Designing a minibinder against a Bacillota ACT domain-containing protein

A phenylalanine projects from a helix of the target, an ACT domain-containing protein from Bacillota, and meets the helix of a 91-residue minibinder. Nearby, the binder's sheet covers another target helix and hydrogen-bonds to the target's strands. All structures and binding effects described here are computed, not measured in a laboratory.

Target sequence: MKNRIQKIDAFRITIERRKLARDEKSVQKIFKVLEECGIPCECMAINIDWLAIVMREEERWKVKRFVEQLNRELSNTDICINGKIVLLYLENGQMTSRRIGMLISSLAIQDVDIVMQRYIRCEDRLVIGTSVEDAGRAQEIIREVIASDYQA

Starting binder: GFLRRFRRAVRIFLRLLRRLRRAIRRLRRRARGRRRYVATAPYRADGYRITAIFVFRRDRRGRRRVRVFWIFIPDDDPDDIETFTVFMDFR

That phenylalanine is target F31. Each design makes changes to the template, meaning the best binder so far, beginning with the starting sequence.

F69I/D89N is predicted to disfavor complex formation. Binder F69, on strand 3, rests against target I104, I114 and Q117, and the smaller isoleucine loses I114. Binder loop position 89 only grazes the target either way, so thinner hydrophobic packing is the likelier cause. The template stays.

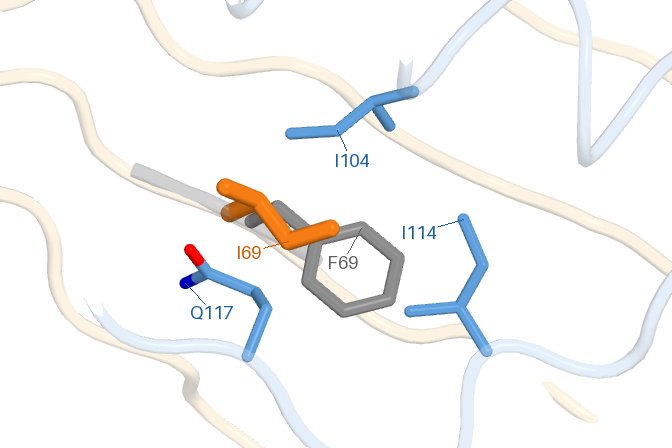
F69I beside target I104, I114 and Q117, with the old side chain gray, the new one orange and target residues blue. Throughout, dashed lines are the polar contacts of just the one model drawn; the discussion ignores those that don't recur across predictions.

When F2T/L17M is introduced, the modelled complex is about as tight as before. Threonine gives up most of binder F2's contact with target M44 and R118, while methionine, farther along the helix, keeps leucine's contact with target I48. The ring at position 2 appears dispensable. Neither change is kept.

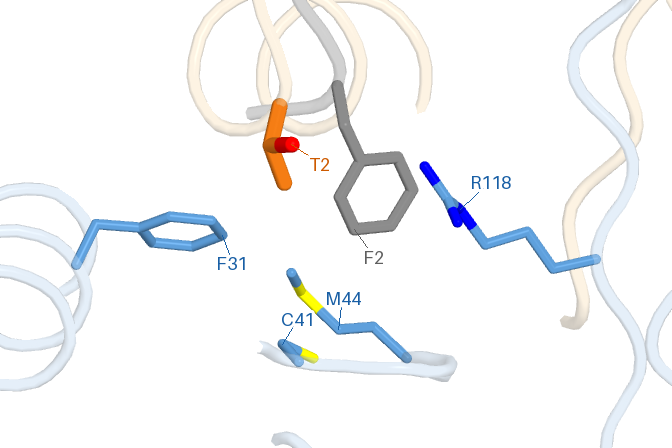
F2T with target F31, C41, M44 and R118.

Should the binder carry V38D/V86F, its affinity is expected to fall. Binder V38, on strand 1, lies against target S105, A108 and I109; aspartate trades that packing for a hydrogen bond to S105. A charge probably suits this largely nonpolar patch poorly. Although binder F86 gains contact with target I46, the pair is dropped.

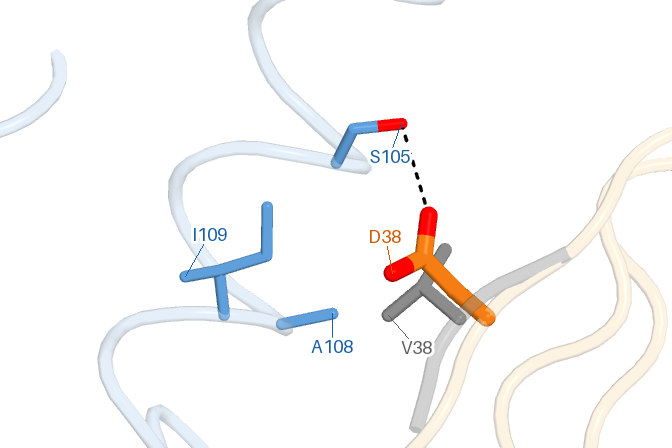
V38D with target S105, A108 and I109.

For L3F/F13W, the predicted call is little effect on binding. On the helix, binder W13 adds target A21 and I46 to its contacts with N47 and I48. However, binder F3 keeps target F31 but loses M44, and binder L17 leaves target I48. Gains and losses may cancel, and the template stands.

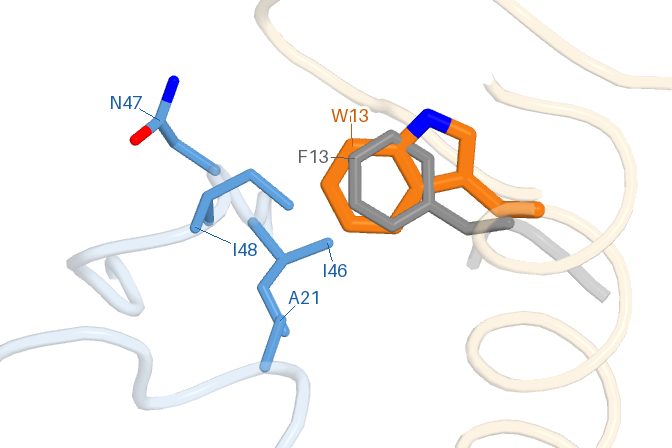
F13W with target A21, I46, N47 and I48.

Against this target, F69W/T83G/D89V is computed to be unfavorable. Tryptophan keeps binder F69's partners and adds target V115 and M116. Glycine, on strand 4, hydrogen-bonds to the backbone of target Y119 but loses threonine's packing against I100 and Y119 and its bond to Q117. Its flexibility may also loosen the strand. Binder position 89 remains peripheral, and nothing carries forward.

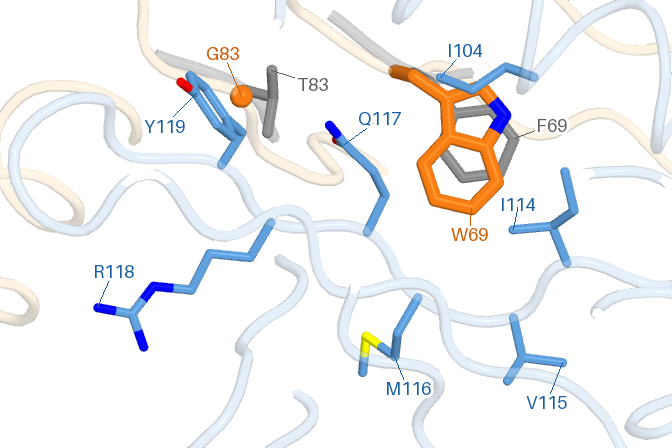
F69W and T83G with target I104 and I114 through Y119.

My read on R7Y/V38W/D89Y is a predicted loss in affinity. Binder position 7 shifts from target F31 to E24, V27 and Q28, while binder Y89 only brushes target W50. Tryptophan at binder 38 retains target S105 and I109 but loses A108, perhaps fitting less snugly than compact valine. The template is unchanged.

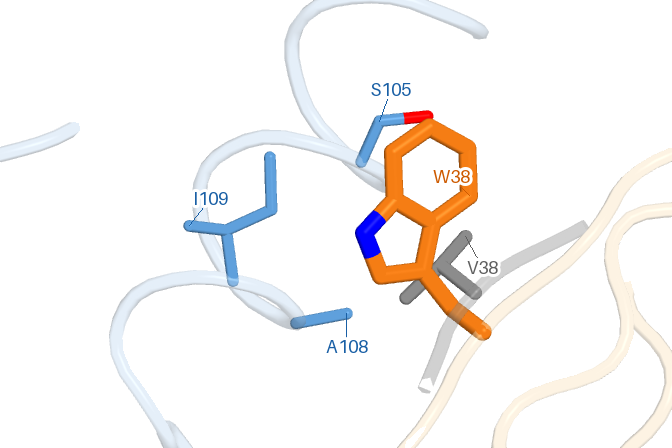
V38W with target S105, A108 and I109.

V38L/F69G is predicted to disfavor complex formation strongly and is discarded. No reliable bound arrangement emerges, so there are no new contacts to interpret. Removing the binder ring that covers target I104, I114 and Q117 is a plausible cause, though the leucine may contribute.

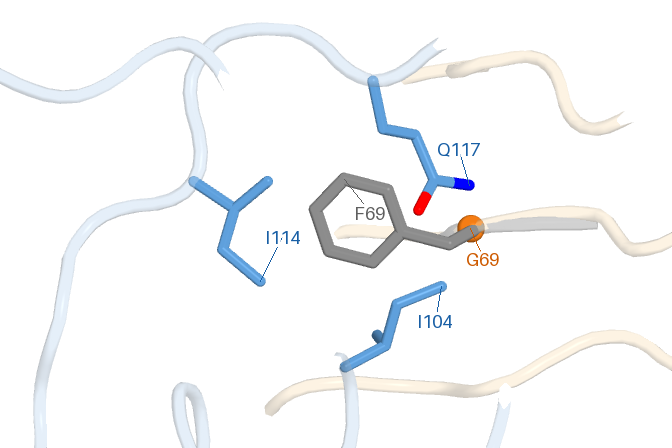
F69G with target I104, I114 and Q117.

With F2Y/L3R introduced, the predicted complex is no tighter or weaker to speak of. Binder Y2 adds contact with target C43 and a hydrogen bond to the M44 backbone. Binder R3 keeps target F31 and exchanges M44 for a salt bridge to E35. These polar bonds may only repay the cost of shedding water. Neither change is adopted.

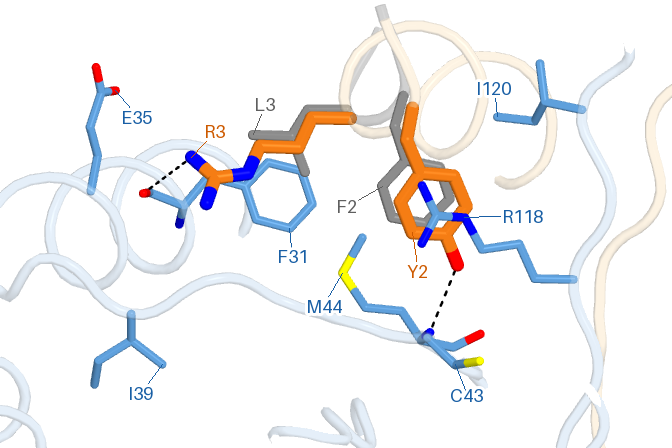
F2Y and L3R with target F31, E35, C43, M44 and R118.

Should the binder carry V38T/F69Y/I81E, its computed affinity falls sharply. Binder I81, in a loop, nestles against target T96, S97 and Y119; glutamate leaves all three and merely skims R121. Binder T38 also loses most of valine's packing, whereas Y69 keeps its partners and adds a hydrogen bond to the target I114 backbone. Losing two hydrophobic anchors probably explains the fall. The template stays.

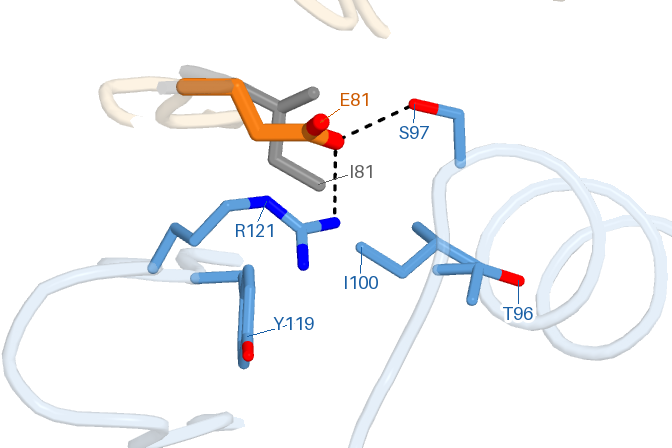
I81E with target T96, S97, I100, Y119 and R121.

For F2Y/F87Y, the predicted call is enhanced binding. Binder Y2 again bonds to the target M44 backbone. On strand 4, binder Y87 keeps its backbone bonds to target I46 and N47 and its contact with A45, while other packing moves from N47 and M116 to W50 and V115. It also gains hydrogen bonds to target R12 and the V115 backbone, suggesting that a hydroxyl suits this polar rim. Neither change is tested alone, and together they form the new template.

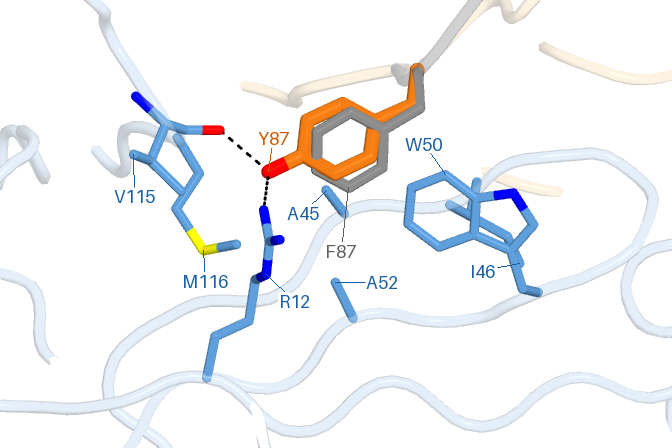
F87Y with target R12, A45, I46, W50, V115 and M116.

Against the target, Y2E/R67K has essentially no predicted effect. Glutamate replaces tyrosine's packing and hydrogen bond with a salt bridge to target R118. On strand 3, lysine preserves binder R67's bonds to target D113 and the I114 backbone, without the close approach to positively charged target R12. This tolerance hints that binder Y87 matters more than Y2. The template keeps both tyrosines and R67.

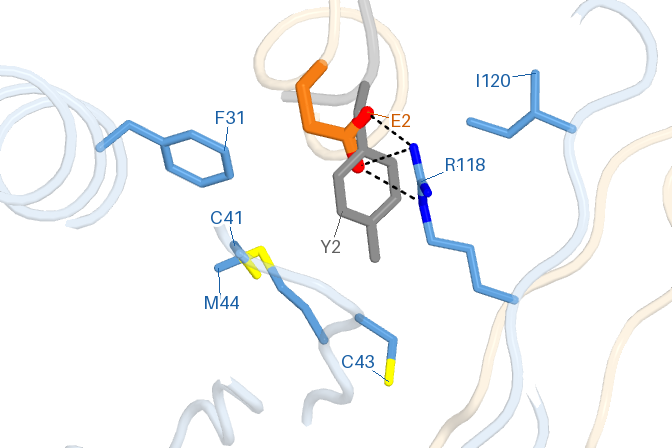
Y2E with target C43, M44 and R118.

I read L14M/D77Y as probably making no real difference to modelled affinity. Methionine touches target A21 and R22 just as leucine does, a conservative exchange on the binder helix. Binder loop position 77 makes no lasting contact with the target as either aspartate or tyrosine. Both changes are left behind.

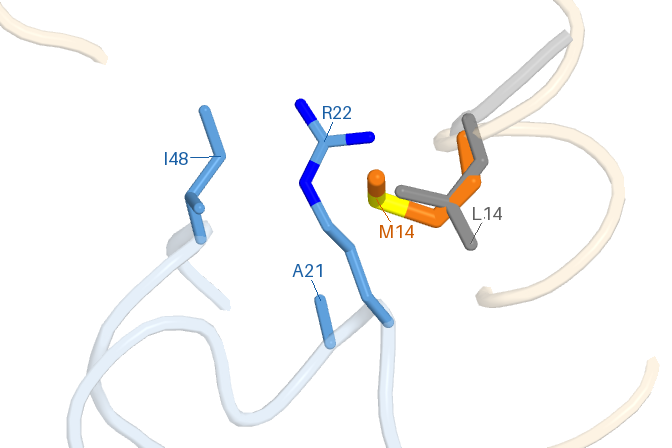
L14M with target A21, R22 and I48.

L3F/R36V/D79R is predicted to favor complex formation. Binder F3 now keeps both target F31 and M44 and extends to L34, E35 and C41. Binder V36, on strand 1, retains target D111 but loses arginine's contacts with I109, and binder loop position 79 loses a backbone bond to target R121. Fuller hydrophobic coverage by F3 is a tempting explanation, but L3F brings neither that coverage nor a gain in its earlier pairing with F13W, so context seems to matter. All three changes enter the template.

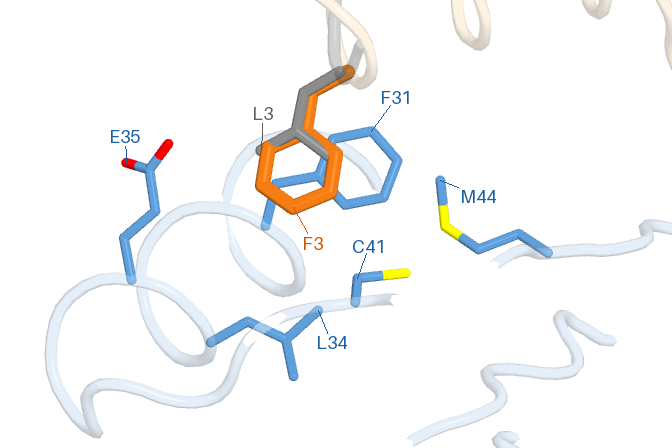
L3F with target F31, L34, E35, C41 and M44.

When R7L/F84L is introduced, the complex is predicted to be about as tight. Binder L7 adds target E24 and V27 to arginine's partners, Q28 and F31. Binder L84 preserves contact with target I46 and a backbone bond to Q117, a bond that needs no particular side chain. The template stands.

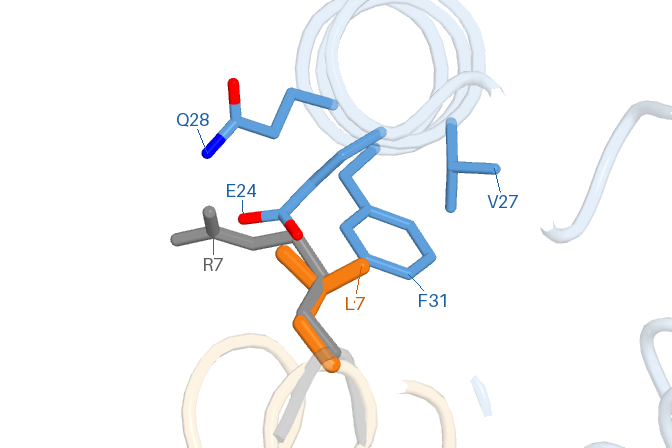
R7L with target E24, V27, Q28 and F31.

Should the binder carry R35Y/I81D/V86I, its affinity is expected to drop steeply. Aspartate at binder 81 forms a salt bridge to target R121 but abandons T96, S97 and Y119, and the neighboring binder strand loses contacts with target I46, M116 and Q117. In another loop, binder Y35 still touches target D111 but lacks arginine's salt bridge, while binder position 86 only grazes target I46 either way. The parallel with I81E suggests that a negative charge is a poor substitute for hydrophobic packing at 81, though neither acid is tested alone. All three changes are dropped.

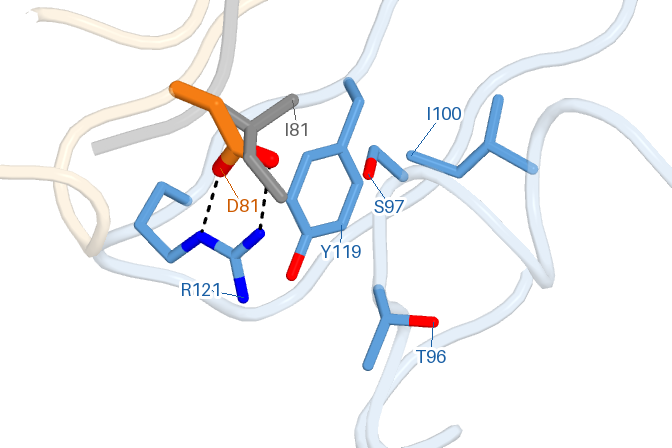
I81D with target T96, S97, I100, Y119 and R121.

For R7L/R67K, the predicted call is no appreciable change in binding. Leucine again spreads along the target helix from E24 to F31, and lysine again maintains the bonds to target D113 and I114. Either positive side chain seems adequate at binder 67, and wider contact at binder 7 brings no evident benefit. Neither change is kept.

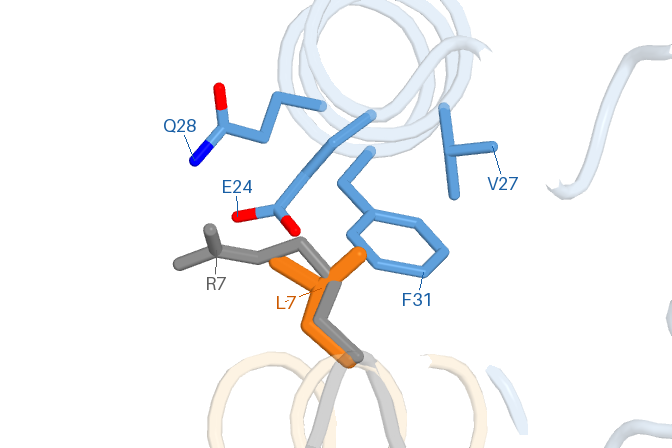
R7L with target E24, V27, Q28 and F31.

The best design overall carries F2Y/L3F/R36V/D79R/F87Y. It is predicted to bind better than the starting binder, and its interface is modelled with confidence.

Final binder: GYFRRFRRAVRIFLRLLRRLRRAIRRLRRRARGRRVYVATAPYRADGYRITAIFVFRRDRRGRRRVRVFWIFIPDDDPRDIETFTVYMDFR

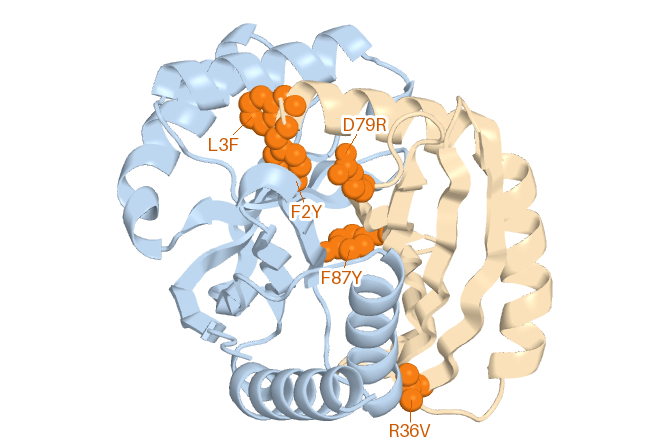
The whole final complex, with the target pale blue, the binder pale orange and the side chains that differ from the start as orange spheres.

Against this target, the predictions favor a binder that keeps its hydrophobic anchors: compact valine at 38 against target A108 and I109, phenylalanine at 69 over target I104, I114 and Q117, and isoleucine at 81 against target T96, S97 and Y119. Binder strand 4 supplies hydrogen bonds through T83, T85 and Y87, whose hydroxyl can reach target R12 and the V115 backbone. On the binder helix, F3 and F6 cover target F31 and M44, and on strand 3 a positive side chain at 67 pairs with target D113. Binder positions 2, 7, 14 and 17 appear tolerant of the replacements tried.

The predictions argue against an acid at binder 81, polar or bulkier side chains at 38, smaller side chains at 69 and glycine at 83. Each of these comes with other changes, so the individual blame is an inference. Taken together, the designs favor adding polar bonds where hydrophobic packing is preserved, rather than giving up an anchor to gain a hydrogen bond or salt bridge.